# Design review: a minibinder against a bacterial HicB family protein

The starting design is a 91-residue minibinder that lays its fifth strand alongside a strand of its target, a bacterial HicB family protein. All structures and binding effects here are computed rather than measured, and may be mistaken.

Target sequence: MKMKTNDAFDGFTIELFKDTDGDWLARFEELPNVSAFGNSPEKALQELQQAWTLMKESYISHNQSIPLAPSRKEYSGQFNVRVDKRVHRALVLEALRAKISLNALVSQKLTLSVNNEKSSYSS

Starting design: SKIYKFIENKKDGKLIYLVELPDEKTGKILAYAAVKRKGKKLTLIVMDKKGKKLLVVESKSGLLAQMFDPKNKVFIAKAEGEFSSVDLKGQ

This is the structural model for those sequences.
Amino acid sequence: MKMKTNDAFDGFTIELFKDTDGDWLARFEELPNVSAFGNSPEKALQELQQAWTLMKESYISHNQSIPLAPSRKEYSGQFNVRVDKRVHRALVLEALRAKISLNALVSQKLTLSVNNEKSSYSS
Amino acid sequence: SKIYKFIENKKDGKLIYLVELPDEKTGKILAYAAVKRKGKKLTLIVMDKKGKKLLVVESKSGLLAQMFDPKNKVFIAKAEGEFSSVDLKGQ
């Protein structure tokens, strides 16, 4: 079970697992080295909040930046990918036919793909 | 090796959690953290790659919080209202 909680968890996604004996494990999906156990989901979450507080205090005491949840990081928009040579060729040829740059074509395709996944009502 | 022997040993209860504790920069595994449960009791053990116990923490209440800071190479646990830690820089 996955849920987002209030700002006490700084934007991390919380995973809750019930084991076969009825106890609960709570942890961050994006940072699973922070975790807690409890005998109810509420107690596991309370312990998880304390674990997160300890981790933040550890970073502060070592003059280090506290990790940001991926949803809260800043992204430049620039990155590298490796694709199949035939896909690369197809994209180049499509861009030439459309009289746009390869970058513009790829950007358009990625934007459409991302927007389709954001919408649960996309057709 | 000795980690697998610990995993298979049911003396301290059923293994319910096992993670590797890597160095952020190198990816080198500094230690392992394992949690075993017997009844309501949880036992957290942090061990090096040879199976040497670096930290042992018990929770009779079944409430256990733990975190590993891979940048500063420290593991911290809370059980029974008390904090315990181990510095993994020498691993």
């Amino acid at each position: 079970m996955k849920m987002k909680t209030n700002d006490a968890f700084d934007g991390f996604t919380i995973e809750l697992f019930k084991d076969t004996d009825g106890d609960w494990l709570a942890r961050f999906e994006e940072l699973p080295n922070v975790s807690a156990f409890g005998n109810s989901p509420e107690k596991a979450l309370q312990e998880l909040q304390q674990a997160w507080t300890l981790m933040k205090e550890s970073y502060i005491s070592h003059n280090q930046s506290i990790p940001l949840a991926p949803s809260r990081k800043e992204y430049s928009g620039q990155f590298n990918v490796r694709v199949d040579k035939r896909v690369h060729r197809a994209l180049v040829l499509e861009a030439l036919r459309a009289k746009i740059s390869l970058n513009a074509l790829v950007s358009q395709k990625l934007t459409l793909s991302v927007n389709n996944e954001k919408s649960s009502y996309s057709s | 090796s000795k980690i697998y022997k610990f995993i298979e040993n049911k003396k301290d209860g059923k293994l319910i959690y096992l993670v590797e504790l890597p160095d952020e920069k190198t990816g080198k595994i500094l230690a392992y953290a394992a949690v075993k449960r017997k009844g309501k009791k949880l036992t957290l053990i942090v061990m090096d790659k040879k199976g040497k116990k670096l930290l042992v923490v018990e929770s009779k209440s079944g409430l256990l919080a733990q975190m590993f800071d891979p940048k500063n190479k420290v593991f911290i646990a809370k059980a029974e209202g008390e904090f315990s830690s181990v510095d993994l820089k020498g691993q």

The backbones of binder Leu64, Gln66 and Phe68 hydrogen-bond to those of target Phe37, Ser35 and Asn33, respectively. On one side of this pairing, binder Ile16, Tyr17, Val35 and Leu42 gather around target Phe37, while binder Arg37 forms salt bridges with target Asp21 and Asp23. On the other, binder Ala65, Met67, Asp69, Lys78 and Phe83 meet the target's helix.

Each candidate makes its substitutions in the incumbent, the best binder design so far, and is compared with it.

## Candidate 1

Changing aspartate 69 to serine sends computed binding down. The aspartate, on the pairing strand, hydrogen-bonds to target Ser58 and rests against target Tyr59. Serine may be too short to do both, though its placement is too uncertain to tell. The starting design remains the incumbent.

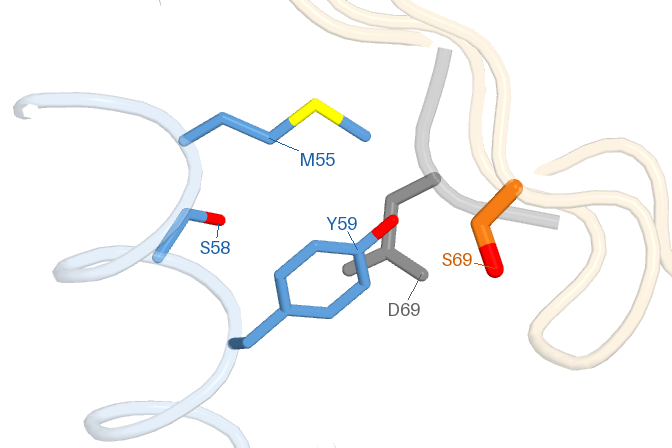
Aspartate 69 to serine, with the old side chain gray, the new one orange, and target Met55, Ser58 and Tyr59 blue. Throughout, dashed lines are the polar contacts of just the one model drawn; only those that persist from model to model count as bonds in the text.

## Candidate 2

With valine 19 to methionine, computed binding goes up sharply. Valine, on the first strand, has no lasting contact with the target, whereas the longer, flexible methionine reaches target Asn33. Elsewhere, binder Ile76 settles against target Leu54 and binder Phe68 stops packing against target Asn33. The extra reach plausibly fills a gap at the interface's edge. This candidate becomes the incumbent.

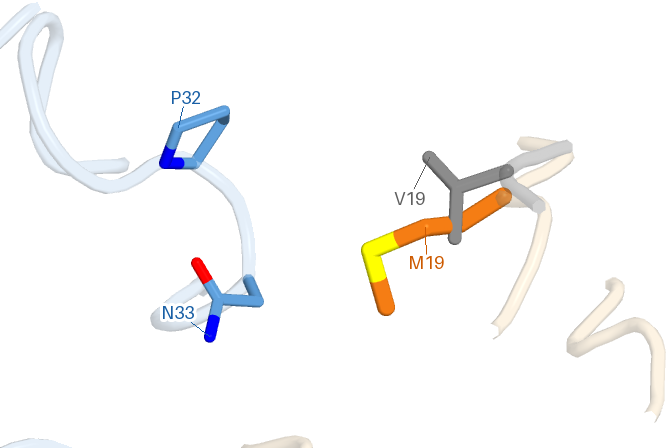
Valine 19 to methionine, beside target Pro32 and Asn33.

## Candidate 3

Aspartate 69 to alanine comes out behind in the prediction. Alanine only grazes target Met55, giving up the hydrogen bond to target Ser58 and the contact with target Tyr59. Together with serine, it suggests that small side chains cannot span the distance to the helix.

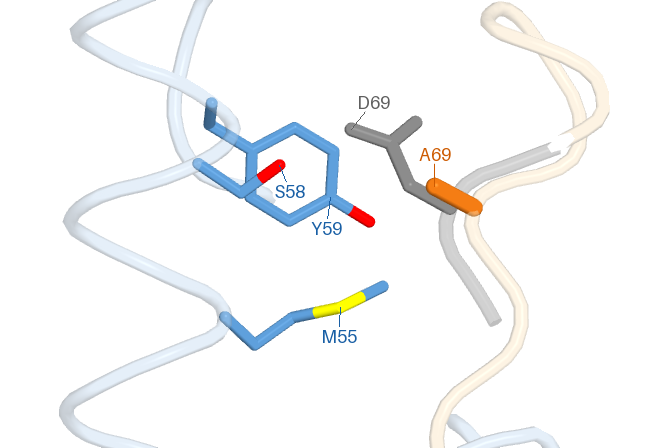
Aspartate 69 to alanine, with target Met55, Ser58 and Tyr59.

## Candidate 4

Aspartate 69 to histidine leaves computed binding about level. The ring lies against target Met55 and Tyr59 and hydrogen-bonds to target Gln64 in place of Ser58. Reach and a polar partner therefore seem to matter more here than negative charge. The incumbent keeps its aspartate.

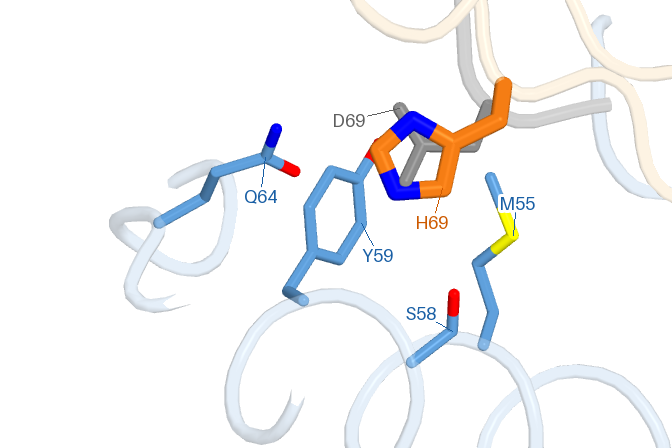
Aspartate 69 to histidine, among target Met55, Ser58, Tyr59 and Gln64.

## Candidate 5

On changing phenylalanine 68 to leucine, computed binding goes down steeply. Backbone bonding to target Asn33 survives, so the local contacts do not explain the drop. The effect may be indirect: binder Ala65 shifts from target Glu47 and Ala51 to target Ala36, and binder Asn72 loses its hydrogen bond to target Gln64.

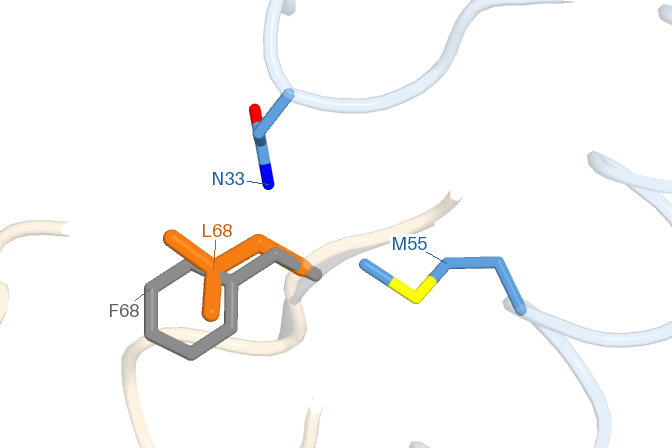
Phenylalanine 68 to leucine, near target Asn33 and Met55.

## Candidate 6

Tyrosine 17 to leucine, together with methionine 19 to tyrosine, comes out far behind in the prediction. Leucine keeps contact with target Phe37 but falls short of target Leu25, and the new tyrosine fails to take over methionine's contact with target Asn33. Both first-strand positions lose packing, so neither substitution can be blamed alone.

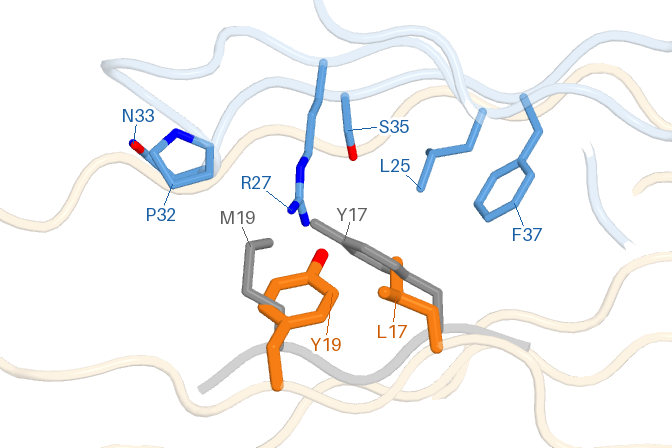
Tyrosine 17 to leucine and methionine 19 to tyrosine, with target Leu25, Asn33 and Phe37.

## Candidate 7

Methionine 67 to glutamine takes computed binding a long way down. Methionine sits among target Val34, Leu54 and Met55, a nonpolar patch between strand and helix. Glutamine is similar in length but loses target Leu54, and its amide is probably costly to bury in these surroundings.

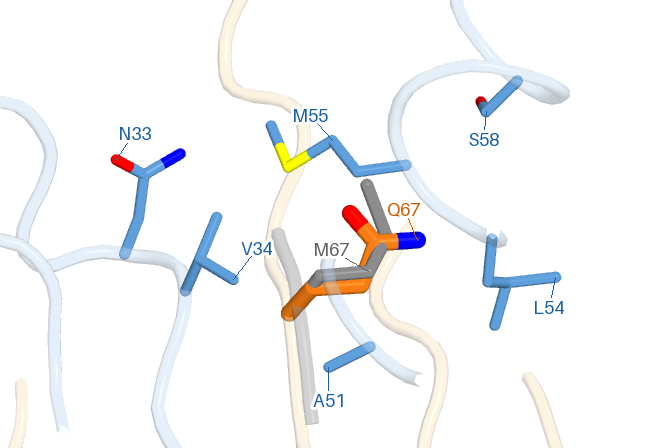
Methionine 67 to glutamine, facing target Val34, Leu54 and Met55.

## Candidate 8

This candidate combines glutamine 66 to proline with valine 74 to lysine, and finishes far behind in the prediction. Proline retains backbone bonding to target Ser35 and touches target Phe37, but has neither glutamine's amide nor a backbone NH to donate. Lysine loses valine's faint contact with target Ser58, and binder Leu63 leaves target Gly38 and Lys43. Either substitution could be responsible.

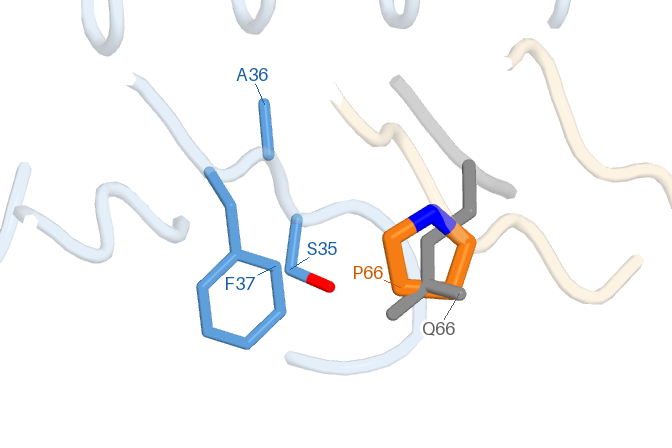
Glutamine 66 to proline, alongside target Ser35, Ala36 and Phe37.

## Candidate 9

After lysine 14 to tyrosine, computed binding is essentially unchanged. Lysine, on the first strand, only skims target Thr20 and Asp21, while tyrosine hydrogen-bonds to that aspartate. A bond at the rim may gain little over bonding to water. The substitution is not carried forward.

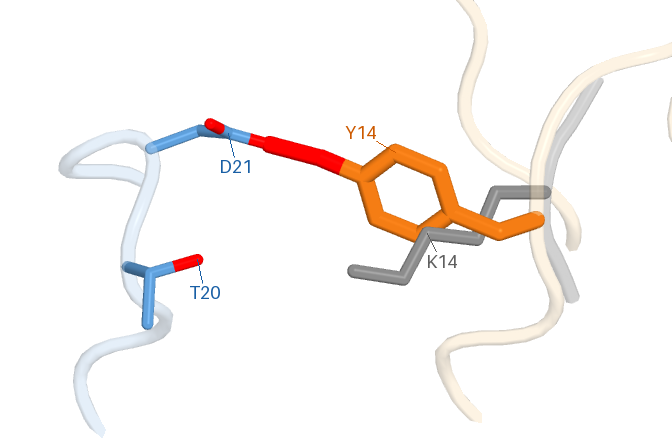
Lysine 14 to tyrosine, next to target Thr20 and Asp21.

## Candidate 10

Glutamine 66 to lysine puts the design far behind in the prediction. Lysine still hydrogen-bonds to target Ser35, but its packing moves from that serine to target Phe37. Binder Asp69 also loses its bond to target Ser58, and binder Ile76 leaves target Leu54. Glutamine's fit against the strand may help seat the binder on the helix too.

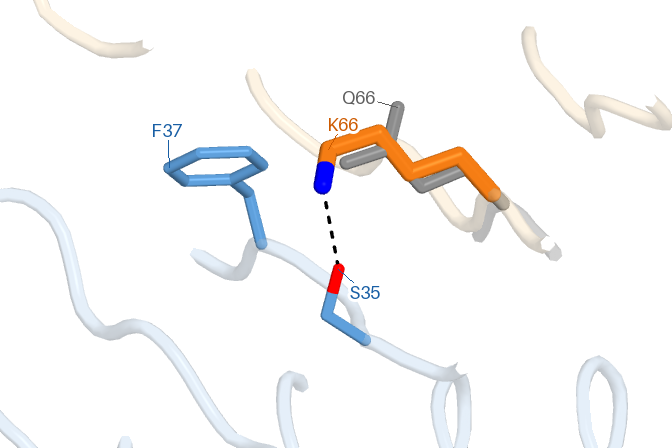
Glutamine 66 to lysine, with target Ser35 and Phe37.

## Candidate 11

With methionine 67 to glutamate, computed binding goes down heavily. No reliable placement emerges for glutamate. A reasonable inference is that the nonpolar patch of target Val34, Leu54 and Met55, which methionine covers, is a poor home for a charge.

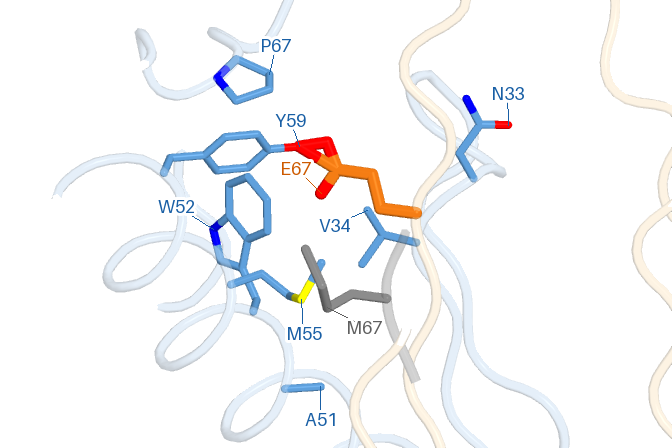
Methionine 67 to glutamate, near target Val34, Ala51, Trp52 and Met55.

## Candidate 12

Pairing tyrosine 17 to glutamine with valine 35 to arginine drives computed binding far down. Glutamine loses target Leu25 and scarcely reaches target Phe37. Arginine still touches that phenylalanine, but binder Ile16 no longer does, and binder Gln66 loses its side-chain contacts with target Ser35. Added polarity probably disrupts the hydrophobic cluster, though each substitution's share is unknown.

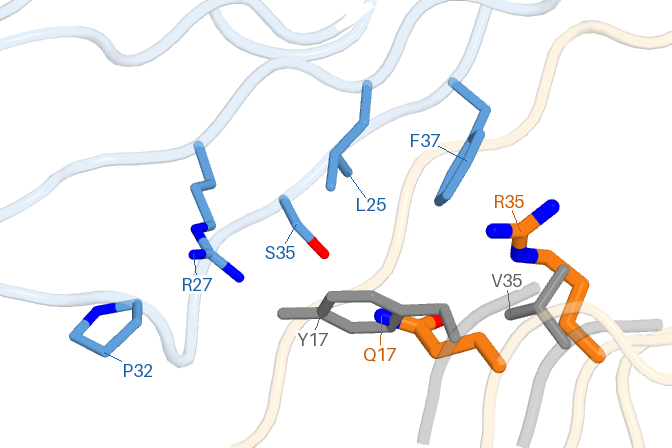
Tyrosine 17 to glutamine and valine 35 to arginine, with target Leu25, Ser35 and Phe37.

## Candidate 13

Arginine 37 to leucine comes out far behind in the prediction. From the second strand, arginine forms salt bridges with target Asp21 and Asp23. Leucine cannot be placed with confidence, but it has no charge to offer these aspartates, which likely accounts for the loss.

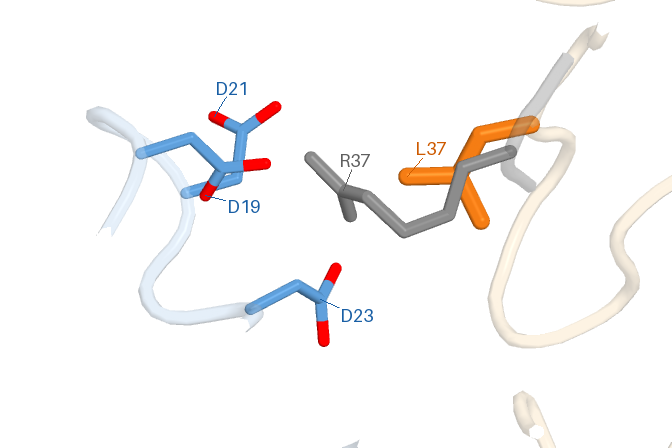
Arginine 37 to leucine, opposite target Asp19, Asp21 and Asp23.

## Candidate 14

When leucine 42 to methionine accompanies leucine 63 to glutamate, computed binding goes down sharply. Methionine keeps target Phe37 and adds target Asp23. Glutamate, in the loop before the pairing strand, gains a salt bridge to target Lys43 but loses target Gly38 and sits close to target Glu47. Repulsion between the glutamates may outweigh the new bridge, although neither substitution is tested alone.

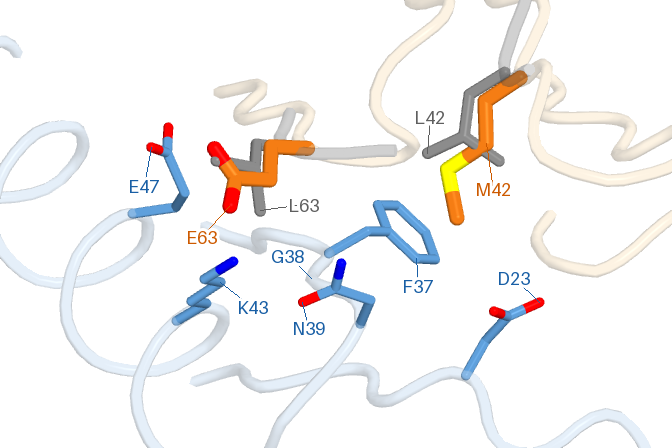
Leucine 42 to methionine and leucine 63 to glutamate, with target Asp23, Phe37, Lys43 and Glu47.

## Candidate 15

Valine 74 to lysine, now on its own, lands far behind in the prediction. Valine, on the sixth strand, merely brushes target Ser58, and the variant has no dependable bound arrangement, so contacts do not explain the result. This substitution could account for candidate 8, leaving the cost of proline unresolved.

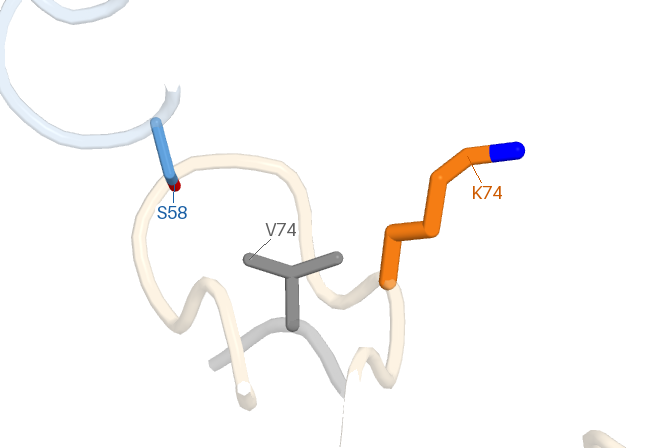
Valine 74 to lysine near target Ser58, with the variant overlaid on the incumbent's pose.

## Candidate 16

Leucine 64 to isoleucine plus methionine 67 to isoleucine brings computed binding down by a wide margin. In the incumbent, the leucine pairs with and lies against target Phe37, while the methionine covers target Val34, Leu54 and Met55. Neither isoleucine is reliably placed. Branching next to the backbone may fit poorly at either site, even though both stay hydrophobic.

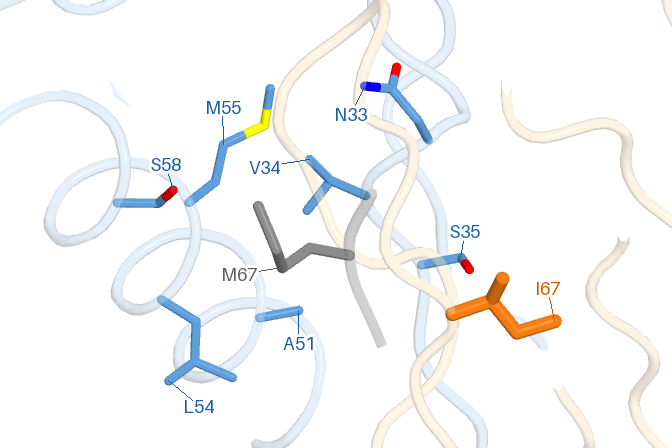
Methionine 67 to isoleucine, overlaid on the incumbent's pose, with target Val34, Leu54 and Met55.

## Candidate 17

Arginine 37 to lysine comes out ahead in the prediction. Lysine keeps the salt bridges to target Asp21 and Asp23 and adds target Asp19, suggesting that its compact charged tip fits this acidic cluster better than arginine's broad one. Elsewhere, binder Met67 loses contact with target Val34. The new incumbent carries Met19 and Lys37.

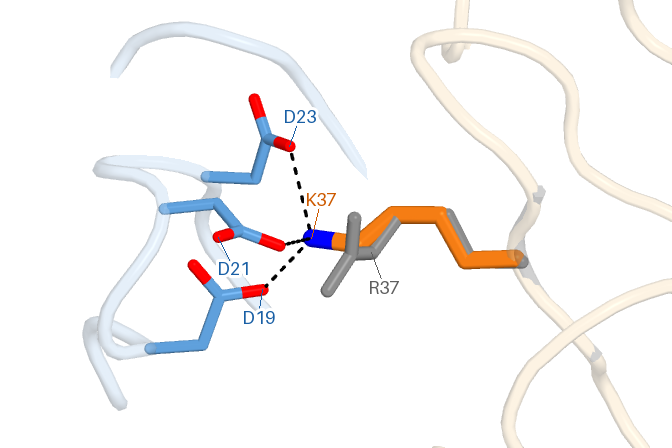
Arginine 37 to lysine, with target Asp19, Asp21 and Asp23.

## Candidate 18

For lysine 71 to serine, computed binding goes down. The long lysine extends from a binder loop to lie against target Gln64, whereas serine makes only glancing contact with target Tyr59 and Gln64. Lost packing is the likely cost, and the lysine stays.

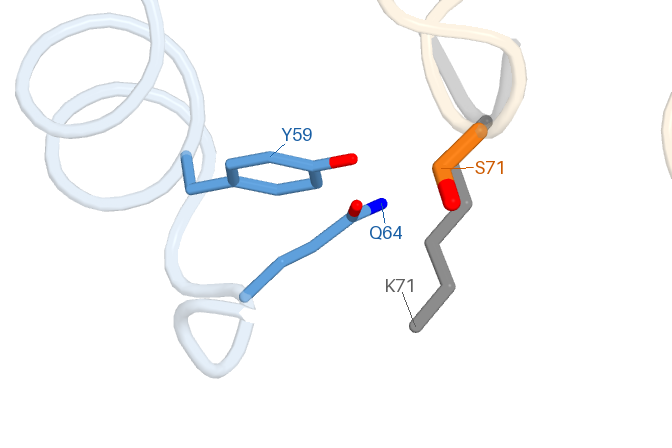
Lysine 71 to serine, beside target Tyr59 and Gln64.

## Candidate 19

With methionine 67 to alanine and phenylalanine 83 to threonine, computed binding goes up. Alanine keeps target Met55 but loses target Leu54, which threonine, on the seventh strand, now hardly reaches. Binder Ala65 gains packing against target Gln50, as does binder Asp69 against target Ser58, while binder Lys78 loses its salt bridge to target Glu47. Less bulk may let the pairing strand settle closer to the helix, but neither substitution can be credited alone. Both are carried forward.

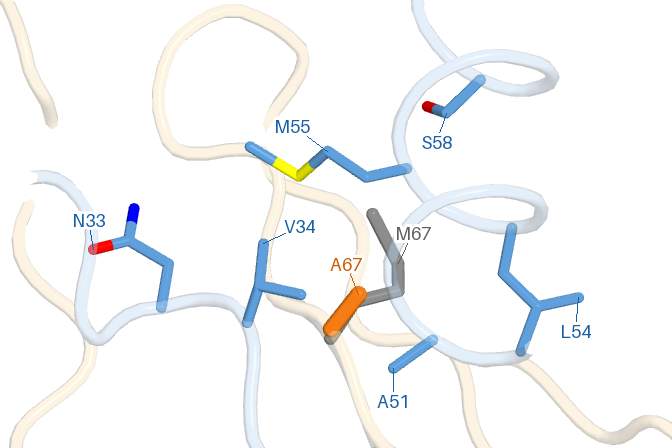
Methionine 67 to alanine, facing target Val34, Leu54, Met55 and Ser58.

## The final design

Candidate 19 is the best overall, far ahead of the start in the prediction and with a confidently modelled interface. It combines valine 19 to methionine, arginine 37 to lysine, methionine 67 to alanine and phenylalanine 83 to threonine.

Final sequence: SKIYKFIENKKDGKLIYLMELPDEKTGKILAYAAVKKKGKKLTLIVMDKKGKKLLVVESKSGLLAQAFDPKNKVFIAKAEGETSSVDLKGQ

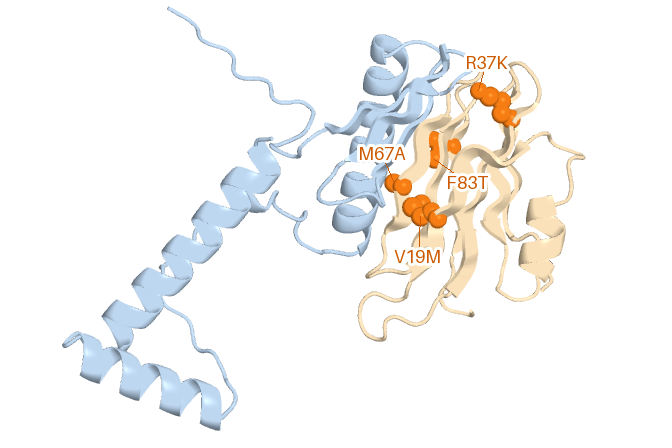
The whole final complex, with the target pale blue, the binder pale orange and the side chains that differ from the start as orange spheres.

## What this target wants from a binder

The predictions favor a strand that pairs through binder positions 64, 66 and 68 with target Phe37, Ser35 and Asn33. Side chains matter even when that pairing holds: glutamine is preferred to lysine at 66, and phenylalanine to leucine at 68.

Around target Phe37, they favor the largely hydrophobic cluster of binder Ile16, Tyr17, Val35, Leu42 and Leu64, with the tyrosine also reaching target Leu25, though the evidence comes from paired substitutions. The target's Asp19, Asp21 and Asp23 call for a positive charge at binder 37, with lysine ahead of arginine and leucine far behind. Methionine is favored at binder 19, although its contact with target Asn33 is not evident in the final model.

Along the target's helix, binder 69 does best with a polar side chain that reaches target Tyr59 and makes a hydrogen bond, as aspartate and histidine do. Binder 71 prefers long lysine to short serine. Binder 67 suits a nonpolar residue, either methionine or, better, alanine combined with threonine at 83.

The predictions argue against glutamine or glutamate at binder 67, small residues at 69 and lysine at 74. Proline at binder 66, isoleucine at 64 or 67, and glutamate at 63 beside target Glu47 also warrant caution, though each is seen only alongside another substitution.